The site addressed here on the Corynebacterium toxin Doc poses a mixed chemical problem. Tryptophan, proline and small aliphatic side chains lie among lysine, arginine and aspartate, so a binder has to cover nonpolar surface while accommodating charges of both signs.

Target sequence: MSNRYCLAPDVVIRANATLLCALPGDNVLDRGKLEGALANPLQTFGSDYLYASPIERAAALLAGVCKAHAFIDANKRTAWLTTVSYMQETGFNLQQVPPIAAADFVVEVATQGGRDLEPISRQLAQWLC

Starting design, a 63-residue minibinder: MSKFERRERKYKKEAKKKLKKLKKKLEKSKDKKERKEIIEHMELILELFILQYGPDLSFSDIN

In silico complex, binder last:
């Protein structure tokens, strides 16, 4: 089970709970949607990842957690922190992204209607160290 | 002044400017969904700034 999720769901739940000053568990609206958002970037087609690079997987992760509405609040901030953490764990360090640029980007990702991850992955790649 | 402190002051100024624009948009908005989205956007800017630089920015700084 070691690579089923980009990050363990309980780790993400605790991070969101800290942001909300809530008890872990009380902050969750839909654990299944969270688990789906954390697993989807790692989905395979045969023996190959559907999203070939960690940056493409990070883009799918960001969009997935933003749109899952798994938490009572702070879904966008949780999505950003989860994505940064996943990128760092897979060896891709972001430069120090200006807070406004990060916020504007996450809002755009959360409100876009399409499933095209390429603009998202391109932006994340531009912010790599 | 350190490189960290220069970035903090720059981004604080930029954040204040954006937060003021969003506040004006919020004051003109009557739609509940739009108002919630504007508030969430303002909160995200503040929260990501605080994550990197600490609580040296608040909504009171833009009034």
């Amino acid at each position: 089970m070691s690579n089923r999720y980009c990050l363990a769901p309980d780790v993400v739940i605790r991070a969101n709970a800290t942001l909300l000053c809530a008890l872990p568990g009380d902050n969750v609206l839909d654990r299944g949607k969270l688990e789906g958002a954390l697993a989807n970037p790692l989905q395979t087609f045969g023996s190959d990842y559907l999203y070939a690079s960690p940056i493409e997987r990070a883009a799918a992760l960001l969009a997935g957690v933003c749109k899952a509405h798994a938490f009572i609040d702070a879904n966008k901030r949780t999505a950003w922190l989860t994505t940064v953490s996943y990128m760092q764990e897979t060896g891709f360090n972001l430069q120090q992204v200006p807070p406004i640029a990060a916020a504007d980007f996450v809002v755009e990702v959360a409100t876009q209607g399409g499933r095209d991850l390429e603009p998202i992955s391109r932006q994340l790649a531009q912010w790599l160290c | 002044m350190s490189k960290f402190e220069r970035r903090e002051r720059k981004y604080k100024k930029e954040a204040k400017k954006k937060l003021k624009k969003l506040k004006k948009k919020l004051e003109k908005s009557k739609d509940k969904k739009e108002r919630k989205e504007i508030i969430e956007h303002m909160e995200l800017i503040l929260e990501l700034f605080i994550l990197q630089y600490g609580p040296d920015l608040s909504f009171s700084d833009i009034n």

However plausible they look, all structures and binding effects described here were computed, not measured. A script chose the edits, and each candidate was compared with its parent, the best design up to that point.

## Candidate 1: Ile45Trp

Ile45Trp, in the binder's second helix, was predicted to diminish binding greatly. Isoleucine had rested against the target's Ala103, whereas the tryptophan variant could not be placed reliably on the target. The indole was probably too large for the space, though there were no dependable new contacts to check this against.

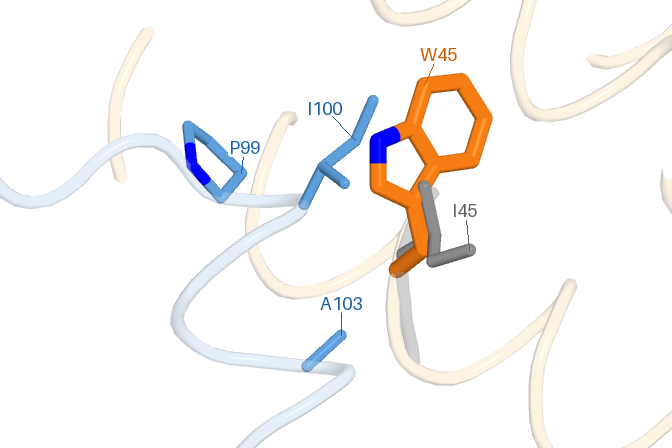
Ile45Trp, with the old side chain in gray, the new one in orange, and target residues Pro99, Ile100 and Ala103 in blue. Dashes in these pictures mark polar contacts in a single prediction; the discussion ignores those that don't recur across predictions.

## Candidate 2: Tyr53Leu

Tyr53Leu, further along helix 2, gave a poorer predicted binder. The tyrosine had lain against the target's Pro99, while leucine only grazed that residue and Gln96. Aromatic rings pair well with proline, and the shorter, branched side chain likely could not supply the same surface.

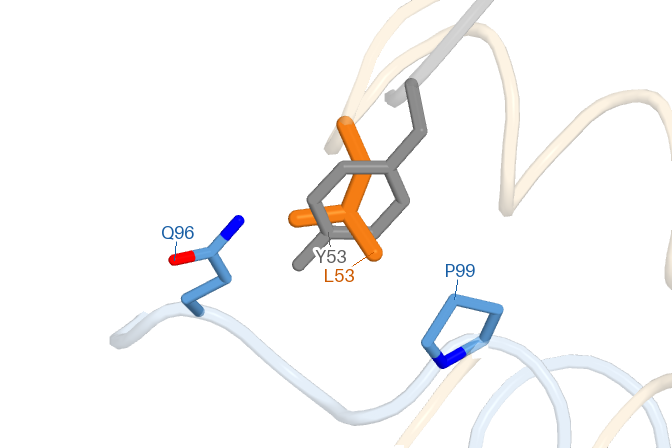
Tyr53Leu beside target residues Gln96 and Pro99.

## Candidate 3: Tyr53Phe

Tyr53Phe, at the same position, was computed to be favorable. Phenylalanine kept the contact with the target's Pro99, and the binder's Arg7 gained a hydrogen bond to the backbone of target Gln96. Taken with the leucine result, this suggested that the ring was useful and the hydroxyl dispensable. This candidate became the parent.

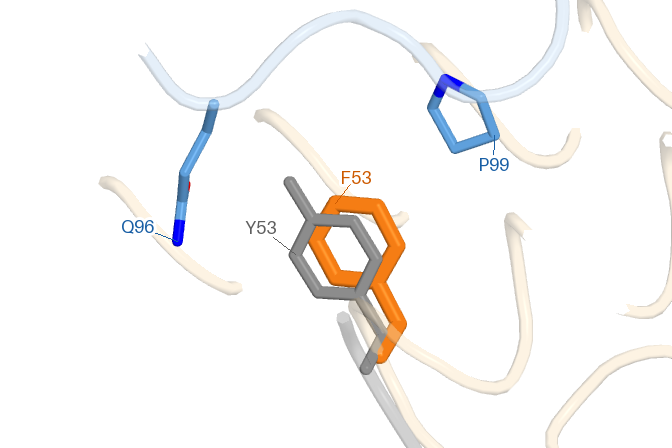
Tyr53Phe beside target residues Gln96 and Pro99.

## Candidate 4: Glu47Tyr

Glu47Tyr, in helix 2, was predicted to boost binding. Glutamate had formed a salt bridge with the target's Arg77. Tyrosine stayed against that arginine and also reached target Leu19 and Leu81, while the binder's Glu43 took over the salt bridge.

Covering more nonpolar surface with the arginine still paired plausibly outweighed the costs: binder Phe49 and Gln52 eased away from target Pro99, binder Leu51 left target Leu81, and binder Glu40 came near the like-charged target Asp73. The edit was carried forward.

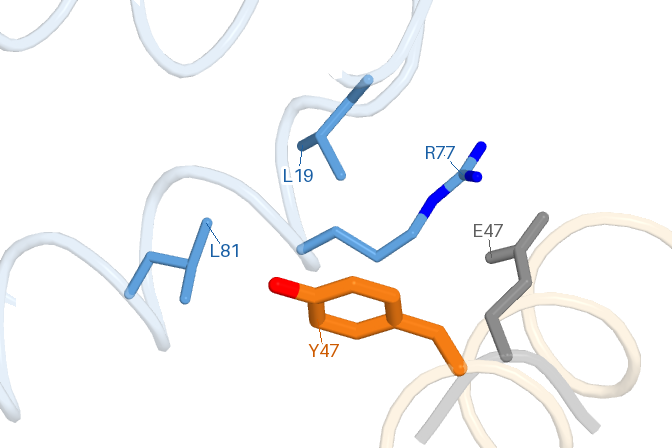
Glu47Tyr with Leu19, Arg77 and Leu81 of the target.

## Candidate 5: Leu44Phe

With Leu44Phe, in helix 2, the design became a much poorer predicted binder. Leucine had nestled among the target's Lys76, Arg77, Ala103 and Val106. Phenylalanine kept those neighbors and added Trp80, but the binder's Glu14, Ile45 and Phe53 lost their contacts, even as Phe49 returned to target Pro99. The larger ring may have wedged the surfaces out of their earlier fit.

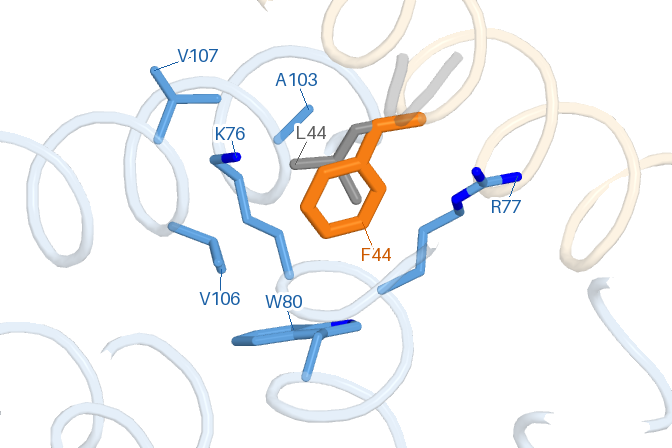
Leu44Phe among target residues Lys76, Arg77, Trp80, Ala103, Val106 and Val107.

## Candidate 6: Arg7Tyr

Arg7Tyr, in the binder's first helix, was computed to be unfavorable. Arginine had both leaned on the target's Gln96 and hydrogen-bonded to its backbone, and tyrosine preserved only the packing. A flexible side chain tipped with hydrogen-bond donors seemed better suited to this target loop than a rigid ring.

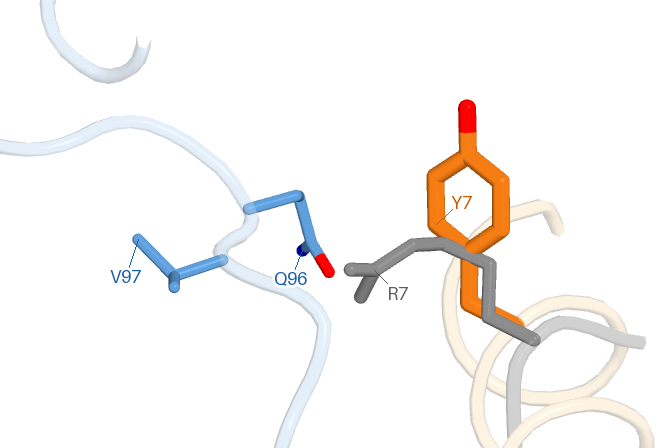
Arg7Tyr near the target's Gln96 and Val97.

## Candidate 7: Arg7Leu and Lys18Leu

Together, Arg7Leu and Lys18Leu in helix 1 were predicted to diminish binding sharply. The leucines still touched the target's Gln96 and Ile100, respectively, but the hydrogen bond from Arg7 to the Gln96 backbone was gone, as was the salt bridge from Lys18 to target Asp104. Losing these polar links was a likely cause, although the cost could not be divided between the edits.

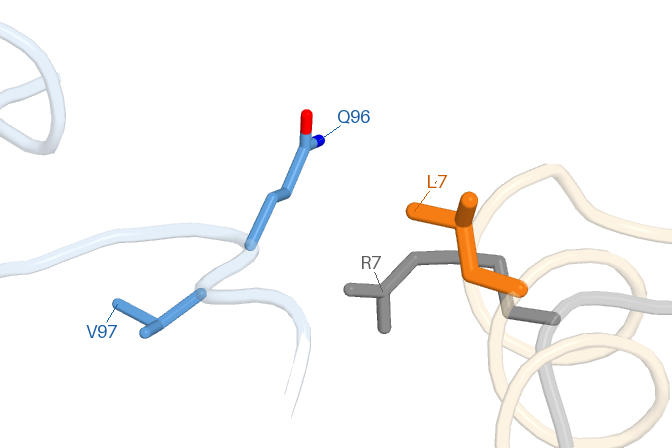
Arg7Leu near the target's Gln96 and Val97.

## Candidate 8: Glu43Asp and Tyr47Met

Glu43Asp and Tyr47Met, both in helix 2, produced a better predicted binder. Aspartate kept the salt bridge to the target's Arg77, settled against that residue, and no longer sat near the negative charge of target Asp73. Methionine held on to target Arg77 and Leu81 while trading Leu19 for Trp80. Elsewhere, binder Phe53 slipped off target Pro99.

Reduced repulsion, the fit of a flexible nonpolar chain, or both could have been responsible, since neither edit was tried alone. Both passed into the new parent.

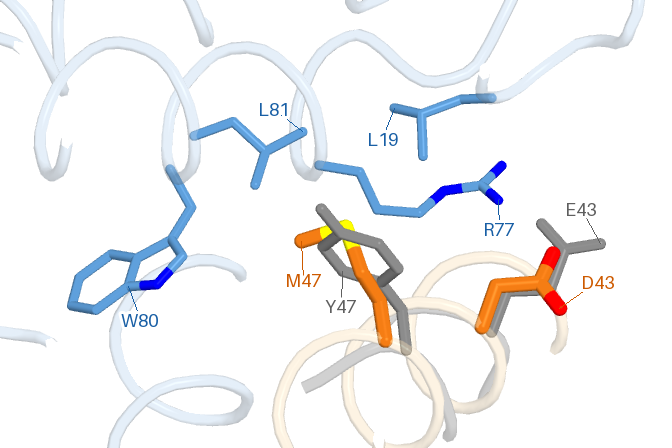
Tyr47Met and Glu43Asp with target residues Leu19, Arg77, Trp80 and Leu81.

## Candidate 9: Phe49His

Phe49His, in helix 2, was computed to be strongly unfavorable. Phenylalanine had only brushed the target's Pro99, and histidine actually made fuller contact, though binder Glu14 lost touch with target Ile100. These contacts did not explain so large an effect.

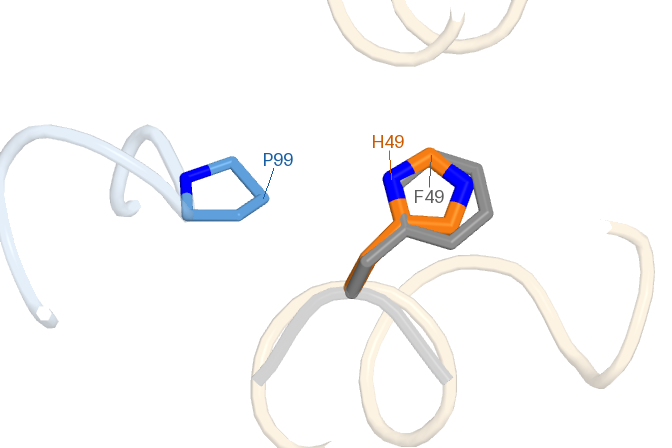
Phe49His next to the target's Pro99.

## Candidate 10: Lys18Arg and Leu44Tyr

Combining Lys18Arg in helix 1 with Leu44Tyr in helix 2 gave a far poorer predicted binder. In the parent, Lys18 had paired with the target's Asp104 and Leu44 had sat amid target Lys76, Arg77, Ala103 and Val106. No trustworthy bound arrangement emerged for the candidate. Crowding at position 44 would fit the earlier phenylalanine result, but a contribution from the arginine could not be excluded.

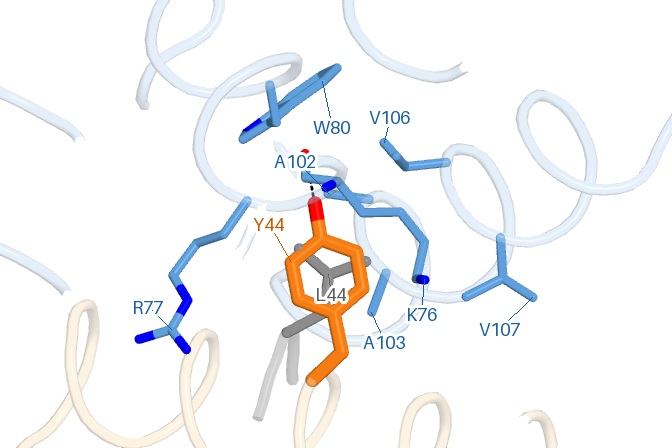
Leu44Tyr among target residues including Lys76, Arg77, Trp80, Ala103 and Val106.

## Candidate 11: Leu48Glu

Leu48Glu, in helix 2, was predicted to diminish binding. Leucine had covered the target's Trp80, Pro99 and Ala102. Glutamate still met the proline and alanine and hydrogen-bonded to the tryptophan, but that bond probably did not repay the cost of moving a charge out of water. Helix 1 contacts also shifted: binder Tyr11 replaced Arg7 in bonding to the target's Gln96 backbone, and binder Glu14 and Ala15 left target Ile100.

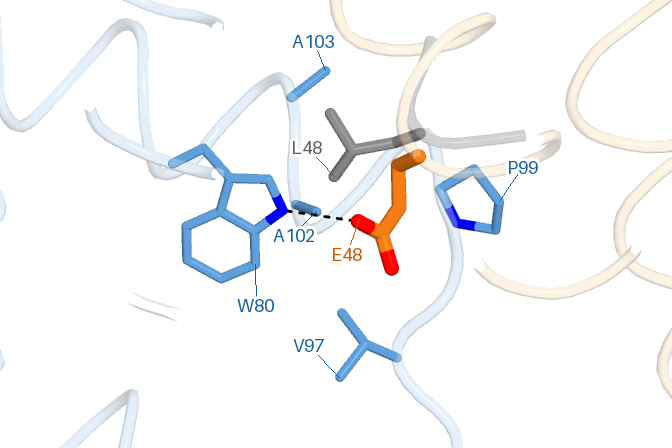
Leu48Glu with target residues Trp80, Val97, Pro99, Ala102 and Ala103.

## Candidate 12: Met47Gln

The helix 2 edit Met47Gln was computed to be highly unfavorable. Glutamine gained a hydrogen bond to the target's Arg77 but gave up methionine's contacts with Trp80 and Leu81. Because the two side chains are similar in length, this pointed to nonpolar coverage as the main job of position 47, consistent with tyrosine's earlier advantage over glutamate.

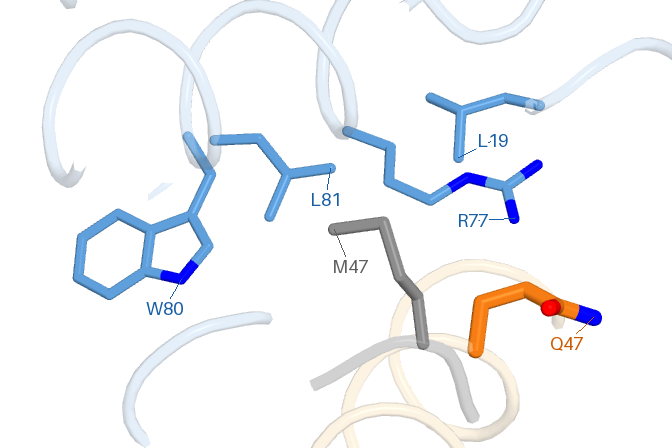
Met47Gln with Leu19, Arg77, Trp80 and Leu81 of the target.

## Candidate 13: Ala15Ile

Ala15Ile, in helix 1, was computed to be roughly neutral. Isoleucine extended alanine's contact with the target's Ile100 to Pro99. Meanwhile, binder Arg7 lost its bond to the target backbone and binder Glu14 left Ile100, so gains and losses may have cancelled. The parent kept its alanine.

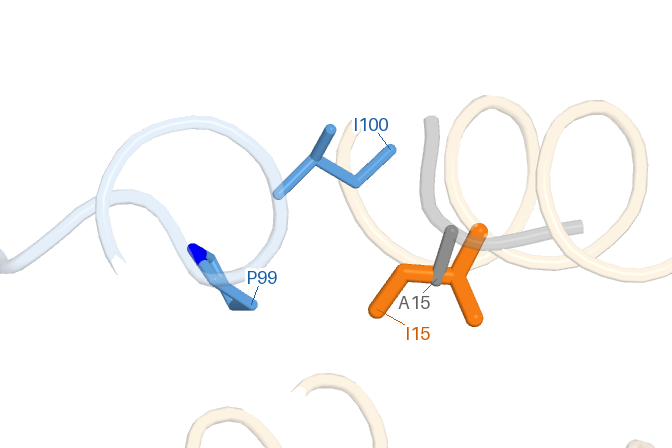
Ala15Ile beside target residues Pro99 and Ile100.

## Candidate 14: Glu40Asp and Asp61Ser

Glu40Asp in helix 2 and Asp61Ser in the binder's C-terminal loop left predicted binding about the same. Either acid at position 40 formed a salt bridge with the target's Lys76 while lying near its Asp73, and neither residue at position 61 engaged the target consistently. A new salt bridge from binder Lys36 to target Asp73 brought no evident net benefit, and neither edit was kept.

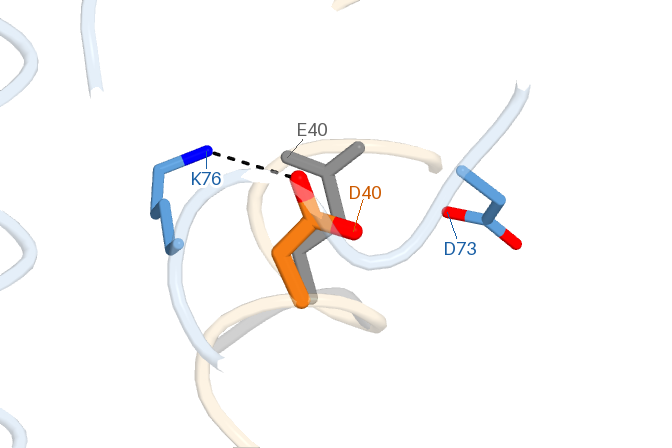
Glu40Asp with the target's Asp73 and Lys76.

## Candidate 15: Ser60Ala

Ser60Ala, in the same binder loop, was predicted neither to boost nor to diminish binding appreciably. Serine and alanine alike made no lasting contact with the target, which probably explained the indifference. The parent was retained.

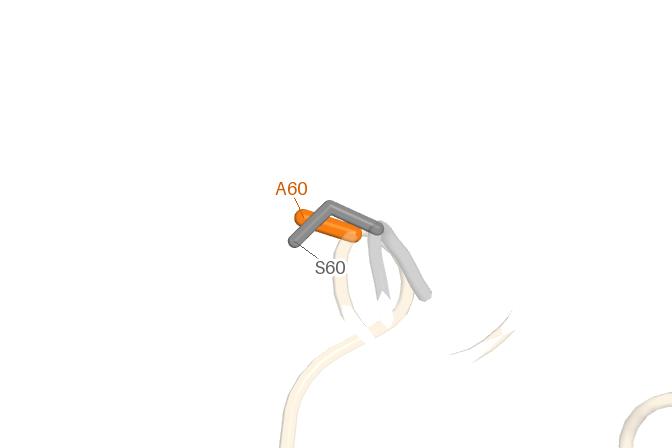
Ser60Ala, with no target residue near enough to be drawn.

## Candidate 16: Leu48Met

Leu48Met, in helix 2, yielded a predicted binder on a par with the parent. Methionine kept leucine's contacts with the target's Trp80, Pro99 and Ala102 and added Ala103. However, binder Arg7 lost its bond to the target backbone, and binder Glu14 and Ala15 parted from target Ile100. The patch appeared to accept either nonpolar chain, and leucine stayed.

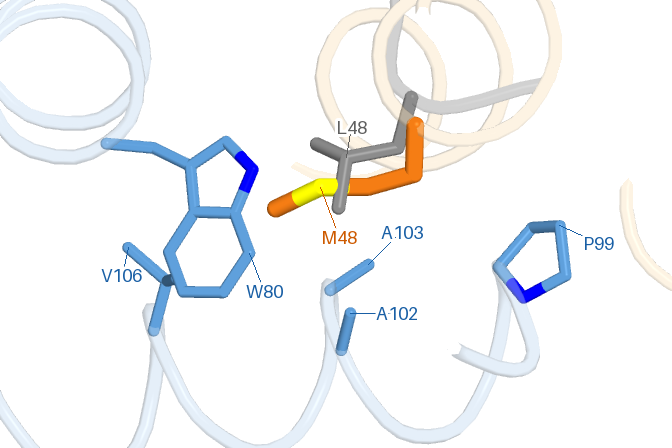
Leu48Met with target residues Trp80, Pro99, Ala102, Ala103 and Val106.

## The resulting design

Candidate 8 was the best overall, a far better predicted binder than the starting design, with a confidently modelled interface. It carried Glu43Asp, Glu47Met (reached by way of tyrosine) and Tyr53Phe.

Final sequence: MSKFERRERKYKKEAKKKLKKLKKKLEKSKDKKERKEIIEHMDLILMLFILQFGPDLSFSDIN

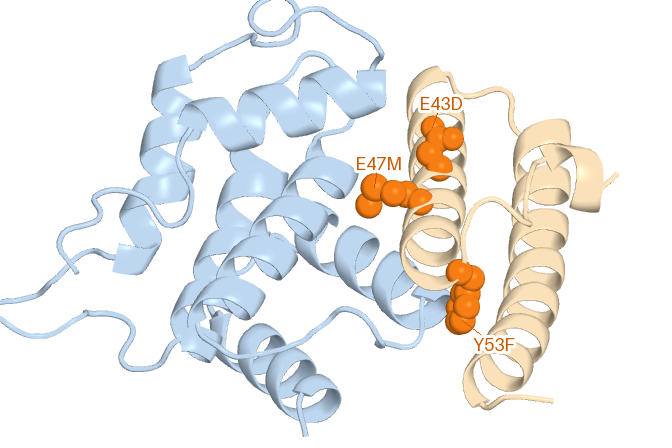
The whole final complex, with the target in pale blue, the binder in pale orange, and side chains that differ from the start as orange spheres.

## What this target wants from a binder

The predictions favored a nonpolar core on binder helix 2, facing the target's Trp80, Leu81, Pro99, Ala103 and Val106. That meant leucine at position 44, methionine or tyrosine at 47, and leucine or methionine at 48. Nearby, they favored keeping Ile45 and Phe49. Phenylalanine was preferred at 53, although its contact with target Pro99 did not persist in the final model.

Around the core, the favored design matched the target's polar groups. Binder Glu40 and Asp43 paired with target Lys76 and Arg77, binder Lys18 and His41 engaged target Asp104, and binder Arg7 and Gln52 hydrogen-bonded to the backbone of the target's Gln95 to Val97 loop. Binder Tyr11 covered target Pro98 to Ile100. Tyr11, His41 and Gln52 were never edited, so their importance was inferred from contacts alone.

The predictions argued against bulky aromatics at binder positions 44 and 45, glutamine or glutamate at 47, glutamate at 48, histidine at 49, tyrosine at 7, and replacing Arg7 and Lys18 together with leucine. On this surface, they favored keeping the nonpolar patch covered by nonpolar side chains over gaining a hydrogen bond there.